Q: The target is a bacterial thioesterase domain-containing protein: MNDTSVPEGFKPIKRLAAFMEMLGPIYVKTVGKSHIVALRIDEKHLNIAGIAHGGMLVTLADSALGINLSYHDEPPRRLVTVNLSTDFLQPAKLGDWIEAHVTVQRMGIHLAFASCNLMCGTKHVLRASGVFAVLQAGSTIPSKERFDG

The starting minibinder is: DEKFQKAKKKELKKYQKREDKISKKYAKLRDKLADGMSEEEFQKELAELNEERAEVQDEFHDKLEEIYEERDKENQ

Backbone model:
């Protein structure tokens, strides 16, 4: 029996790139200025050993970092990943609800810096740190392309 | 542009070496948790490691921002 419940306040992200759609459904809950990005571990997310694939977890962290940094200010800005450092702490298993919690460290003209913790309840699954480059000074995401449209 | 890319690559490589040293400490902490470390001890050590990493990250962030600023000066 699979737990399909979605915690209160989480809504599916409507505008996902094709790669992320394959990992979906992916959810977001906005609390103040923070965007908690989440998914439920399903069979498609598992590696051969039967735990969540590390690369998939890294993808979730990268997406959460990007969303929180892009939408940190209005209007949202386009970013690309420059560096992503990760540490795997505890495994995630089938049925786990994984939440990516992001802390914005710095927002500069050229660079943005943030950290991310992937959590299952109080369990620390992965931590990540990201450096992102701002694409063209003043480049923005039009409203029709925003993840929360 | 070649000068900027070389400086950026050098700082990223230097940062990666420092991050690798800290990542070994996270791996050891993960092993301690698997061997029965209490949740309270895990959270305390995790916080200490996060603090150590924050210092490495702050220096890296400063250096990388300087490199981008230098590029802007040279492009004017």

A: All structures and outcomes here come from computational prediction, not measurement.

Q: What happens with binder Glu55 to Lys and Asp58 to Glu?

A: The pair is computed to be neutral, so the starting sequence remains the working design. Both sit on the second helix. Position 55 has no steady contact with either charge. Asp58 has a salt bridge and a backbone hydrogen bond with target Arg106, which Glu58 only grazes, apparently at little cost.

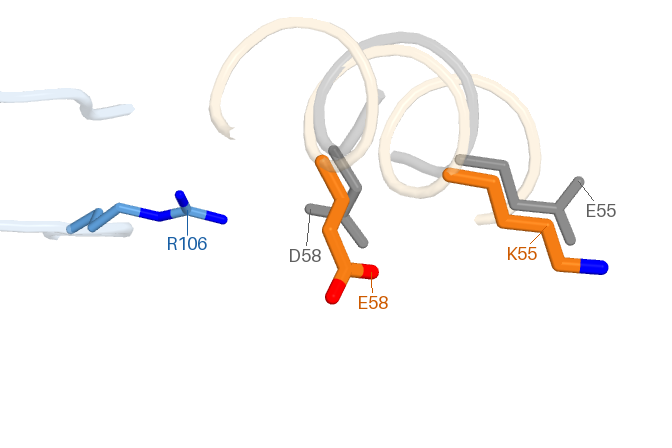
Binder Asp58 to Glu and Glu55 to Lys with target Arg106, showing old side chains in gray, new ones in orange and target residues in blue. In every panel, a dashed line is a polar contact in that particular model; the discussion ignores those that don't recur across predictions.

Q: What about Ala54 to Leu, Asp58 to Glu and His61 to Val?

A: This candidate is computed to be favorable and becomes the working design. Leu54 reaches target Gln105 and Phe113, where alanine had no steady contact. Glu58 exchanges the bonds to target Arg106 for packing on Phe113. Val61 keeps histidine's contacts with target Arg106 and Phe113 and adds Leu111 and Val131. Covering this largely nonpolar patch plausibly helps, though no substitution can be credited alone.

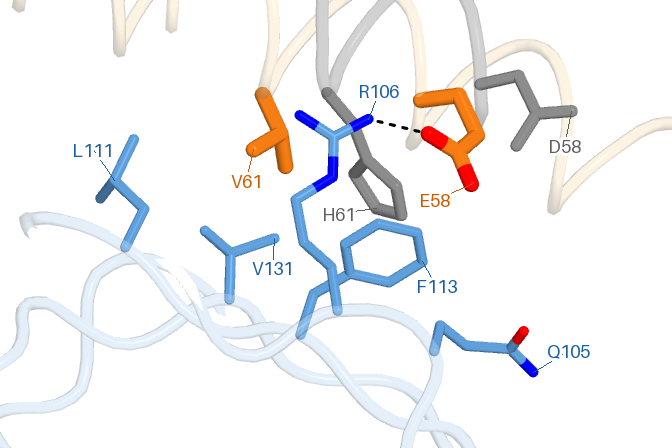
Binder His61 to Val and Asp58 to Glu with target Gln105, Arg106, Leu111, Phe113 and Val131.

Q: How do Glu19 to Arg and Gln43 to Glu fare?

A: Together they are computed to be strongly favorable, and both carry forward. On the first helix, Arg19 keeps the hydrogen bond to target Ser85 and adds a salt bridge to Asp87. On the second, position 43 hydrogen-bonds to target His124 either way. Replacing a negative charge with a positive one near an aspartate is a likely explanation, although the pair changes together.

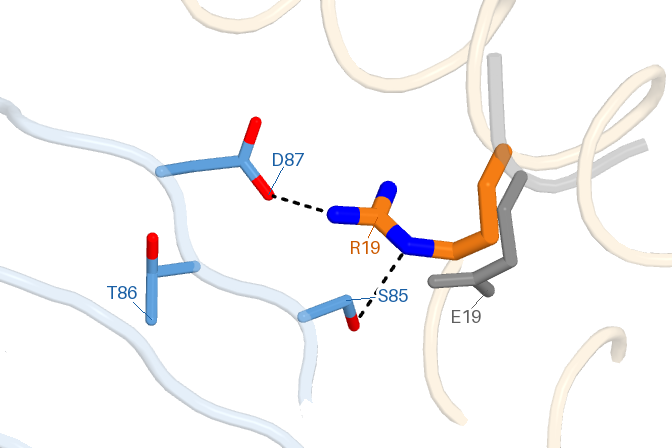
Binder Glu19 to Arg with target Ser85, Thr86 and Asp87.

Q: And Asn50 to Gln with Asp62 to Ser?

A: That is computed to be strongly unfavorable. Asn50 packs against target Arg127, which the longer glutamine scarcely meets. Ser62 reduces a salt bridge with target Arg106 to a hydrogen bond, and binder Arg19 loses its salt bridge too. The cost may come from loosening several separate points at once.

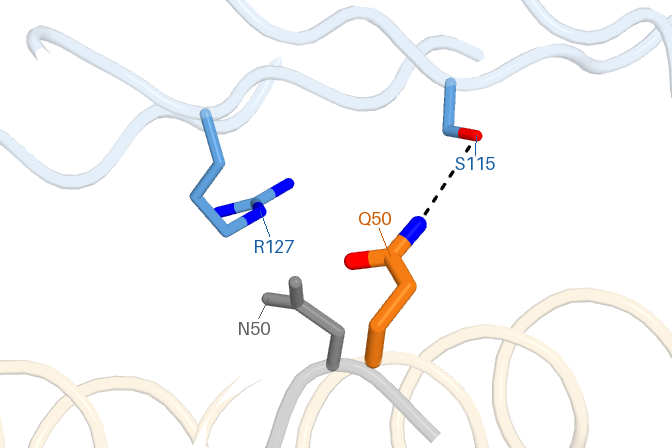
Binder Asn50 to Gln with target Ser115 and Arg127.

Q: Suppose Tyr26 and Tyr68 both become Phe?

A: Removing the two hydroxyls is computed to be very unfavorable. Ring 26, on the first helix, stays against target Asp87 but trades Leu89 for Arg127. Ring 68, late in the second, still rests on target His110 and Leu111. These modest changes hardly explain the outcome, though binder Arg19 also loses its bonds to target Ser85 and Asp87.

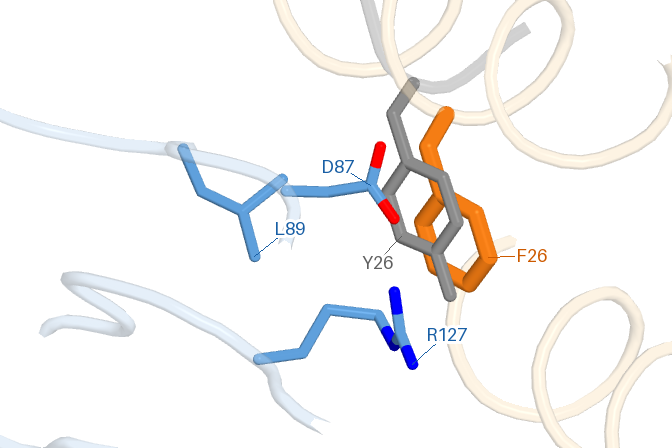
Binder Tyr26 to Phe with target Asp87, Leu89 and Arg127.

Q: What comes of Arg53 to Lys and Val61 to His?

A: The candidate is computed to be highly unfavorable, with no reliable placement on the target. In the working design, Arg53 bonds to target Ser85, Asp87, Arg127 and Ser129, while Val61 lies on Arg106, Phe113 and Val131. Lysine offers fewer hydrogen bonds, and histidine is bulkier and more polar than valine, but without a dependable structure the cause stays open.

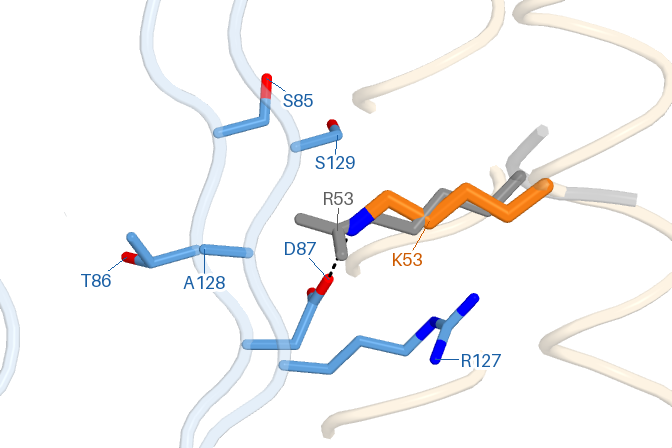
Binder Arg53 to Lys with target Ser85, Asp87, Arg127 and Ser129.

Q: What of Glu65 to Met and Tyr68 to His?

A: These are computed to be sharply unfavorable, again leaving the binder's placement uncertain. Methionine cannot reproduce Glu65's salt bridge to target Arg106, and histidine offers a smaller ring than Tyr68 presents to target His110 and Leu111. Either could matter.

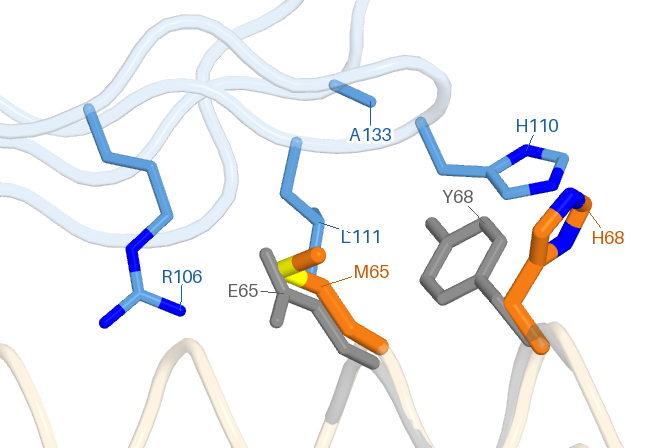
Binder Glu65 to Met and Tyr68 to His, laid onto the earlier design's pose, with target Arg106, His110, Leu111 and Ala133.

Q: How about Glu43 to Gln, Arg53 to Asn and Glu55 to Lys?

A: The computed effect is negligible, and the working design stands. Gln43 keeps the hydrogen bond to target His124, and position 55 remains unengaged. Asn53 gives up arginine's whole network, only brushing target Arg127 and Ser129. Arg53 may be worth less than its bonds suggest, perhaps because it sits near the like charge of target Arg127.

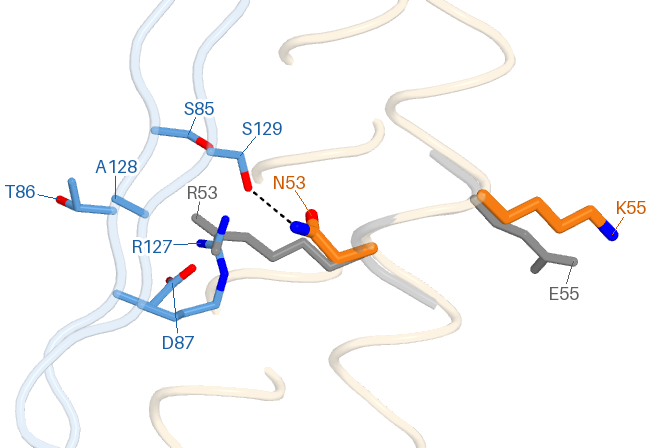
Binder Arg53 to Asn and Glu55 to Lys with target Ser85, Asp87, Arg127 and Ser129.

Q: Where do Arg19 to Ser and Glu58 to Trp lead?

A: They are computed to be unfavorable. The short Ser19 hardly reaches target Ser85 and loses the salt bridge to Asp87. Trp58 spreads over target Gln105, Arg106 and Phe113, but forfeits the salt bridge that Glu58 makes with Arg106 in the working design. The extra packing seems not to repay the lost charge pairs.

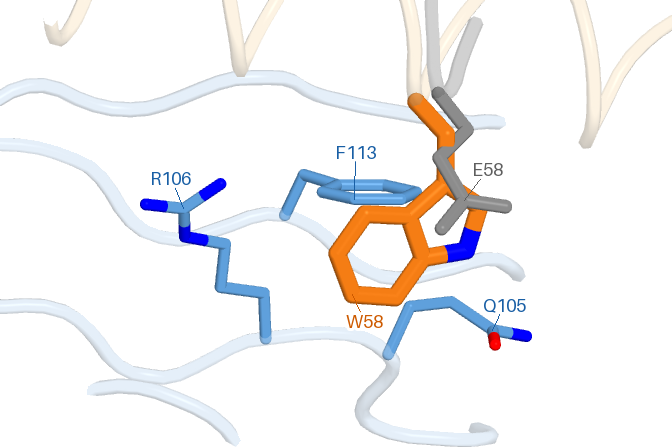
Binder Glu58 to Trp with target Gln105, Arg106 and Phe113.

Q: And Tyr15 to Glu with Leu33 to Tyr?

A: This first-helix pair is also computed to be unfavorable. Glu15 replaces ring packing on target Asn83 with a hydrogen bond, while Tyr33 rests on target Gln90 as leucine does. Binder Arg19 loses its bonds to target Ser85 and Asp87, possibly because the new acid, a helical turn away, competes for it.

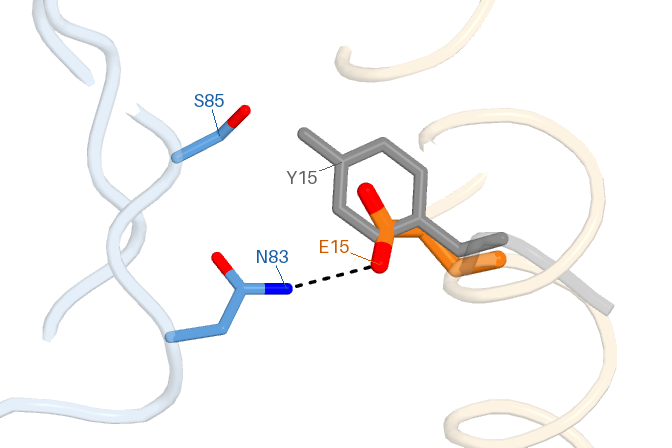
Binder Tyr15 to Glu with target Asn83 and Ser85.

Q: What follows from Leu33 to Ala, Asn50 to His and Glu58 to Arg?

A: The trio is computed to be markedly unfavorable, and the binder shifts. Ala33 no longer reaches target Gln90, while His50 still packs on target Arg127. Arg58 keeps contact with target Phe113 and hydrogen-bonds to Gln105, but cannot form a salt bridge with Arg106. Binder Arg19 and Ser23 both let go of target Asp87, so the damage appears widespread.

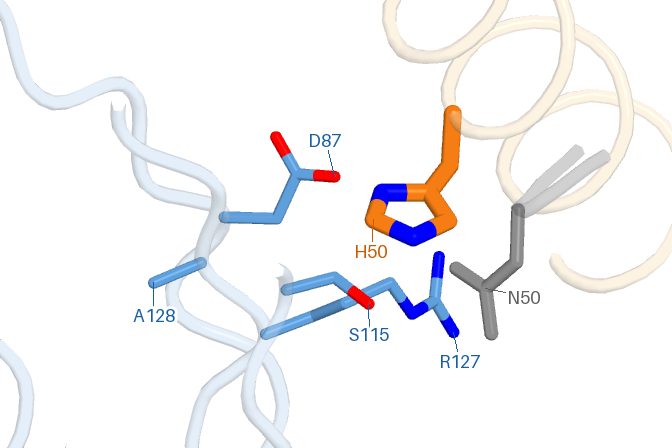
Binder Asn50 to His with target Asp87, Ser115, Arg127 and Ala128.

Q: What do Leu54 to Phe and Asp72 to Arg do?

A: They are computed to be strongly unfavorable, and the binder docks differently. Position 54 leaves target Gln105 and Phe113 for target Arg15. Position 72 loses its hydrogen bond to target His110 and only skims target Val6. Either the larger ring or the reversed charge might disrupt the earlier fit.

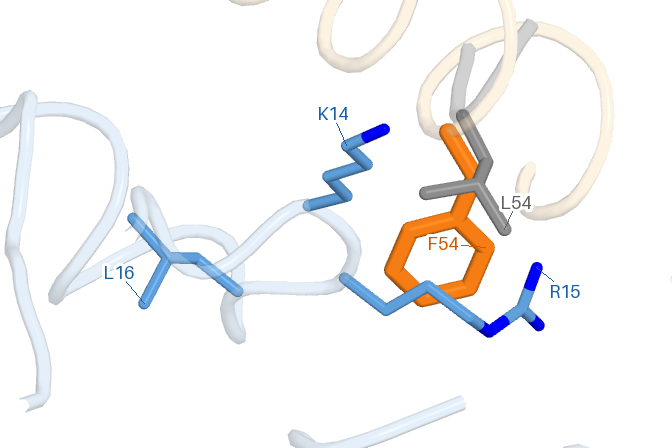
Binder Leu54 to Phe, with the old binder laid onto the new pose, beside target Lys14, Arg15 and Leu16.

Q: How does Arg19 to Gln go with Arg53 to Tyr?

A: This is computed to make little difference, so neither is kept. Gln19 hydrogen-bonds to target Asn83 instead of Ser85. Tyr53 bonds to target Ser85 and packs on Arg127 and Ser129. Both salt bridges to target Asp87 vanish, so neither is indispensable here. The new contacts and relief of repulsion from target Arg127 may compensate.

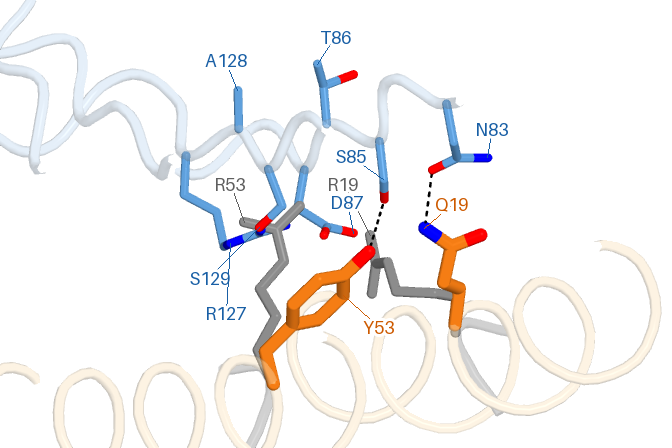
Binder Arg53 to Tyr and Arg19 to Gln with target Asn83, Ser85, Asp87, Arg127 and Ser129.

Q: What about Arg53 to Ala and Gln57 to Lys?

A: The pair is computed to be favorable and joins the working design. Ala53 has no steady contact. Like glutamine, Lys57 packs on target Phe113 and Val131 and hydrogen-bonds to Ser129, but it exchanges the backbone of Gly130 for that of Ala114 and adds a bond to Gln105. Binder Asn50 also gains a hydrogen bond to target Arg127, and Glu65 bonds to target His110 and the backbone of Leu111. Lysine seems suited to crossing nonpolar surface to reach oxygen acceptors, and removing the neighboring arginine may ease its fit.

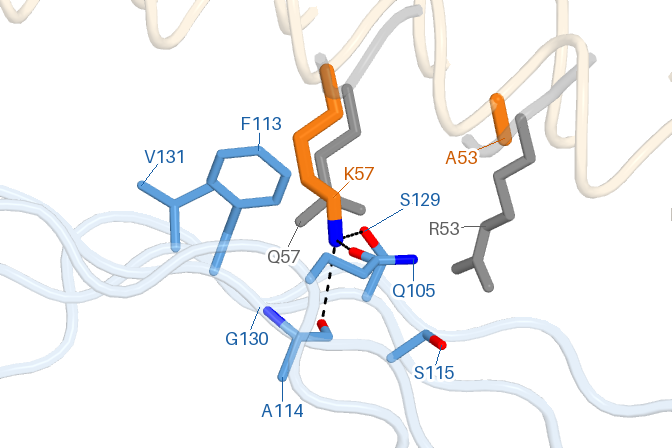
Binder Gln57 to Lys and Arg53 to Ala with target Gln105, Phe113, Ala114, Ser129, Gly130 and Val131.

Q: And Leu12 to Phe, Arg19 to His and Asp62 to Glu?

A: That combination is computed to be very unfavorable. Phe12 adds target Val82 to the existing contact with Asn83. His19, however, only packs on target Ser85, losing the hydrogen bond and the salt bridge to Asp87. Glu62 loses the salt bridge to target Arg106 despite keeping its charge, suggesting that length matters there.

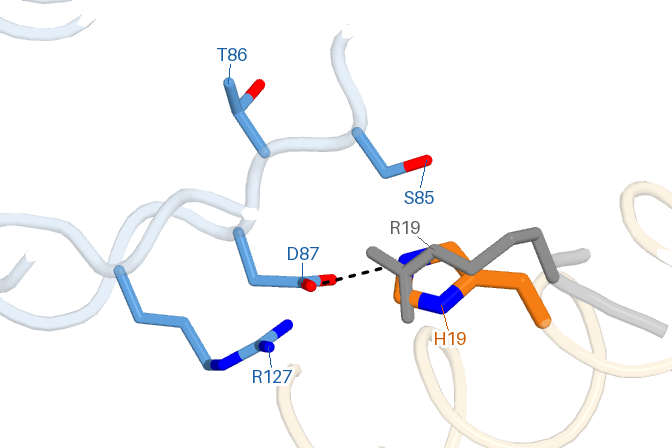
Binder Arg19 to His with target Ser85, Thr86, Asp87 and Arg127.

Q: What happens with Leu64 to Tyr and Glu65 to Pro?

A: The result is computed to be highly unfavorable. Tyr64 still packs on target Leu111, but Pro65 abandons glutamate's bonds to His110 and Leu111. Proline lacks a backbone hydrogen-bond donor and may distort the second helix. First-helix contacts with target Asn83 and Ser85 are lost as well.

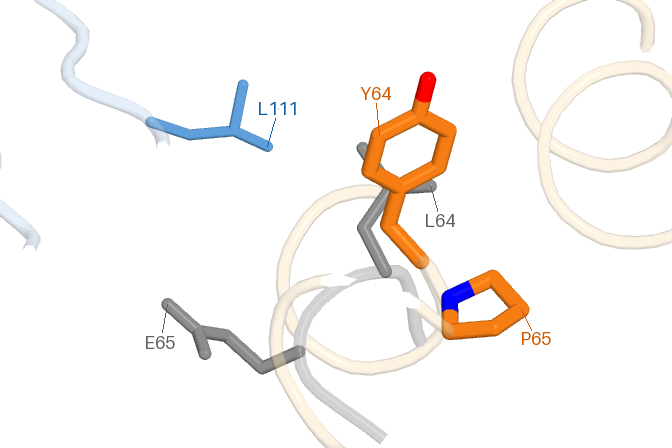
Binder Glu65 to Pro and Leu64 to Tyr, with the old binder laid onto the new pose, beside target Leu111.

Q: Which design is best overall?

A: It is the working design carrying Arg19, Glu43, Ala53, Leu54, Lys57, Glu58 and Val61, computed to be far more favorable than the start: DEKFQKAKKKELKKYQKRRDKISKKYAKLRDKLADGMSEEEFEKELAELNEEALEVKEEFVDKLEEIYEERDKENQ

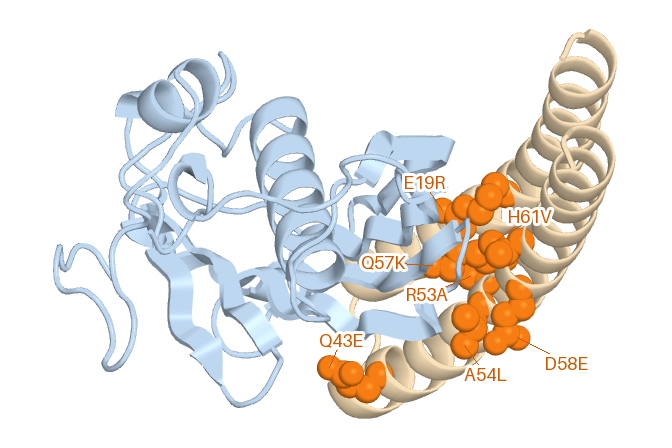
The whole final complex, with the target in pale blue, the binder in pale orange and side chains that differ from the start as orange spheres.

Q: What does this target want from a binder?

A: The predictions favor two helices lying across its strands, though grouped substitutions leave individual contributions uncertain. On the first helix, they favor Tyr15 against target Asn83, and a long hydrogen-bond donor at 19, ideally arginine, joining Ser23 at target Asp87. Binder Tyr26, Arg30 and Leu33 cover target Asp87, Leu89 and Gln90.

On the second, they favor aliphatic side chains at 54, 61 and 64, with Phe60 and Tyr68, over the patch formed by target Gln105, Leu111, Phe113 and Val131. Lysine at 57, paired with a small residue at 53, reaches the polar groups there. Around that core, they favor an acid or amide at 43 for target His124, Asn50 for Arg127, Asp62 for Arg106, and acids at 65 and 72 for His110.

They argue against proline within the helix, an acid at 15, short side chains at 19, bulky or positive ones at 58, and assuming that conservative swaps at 26, 50, 62 or 68 are harmless.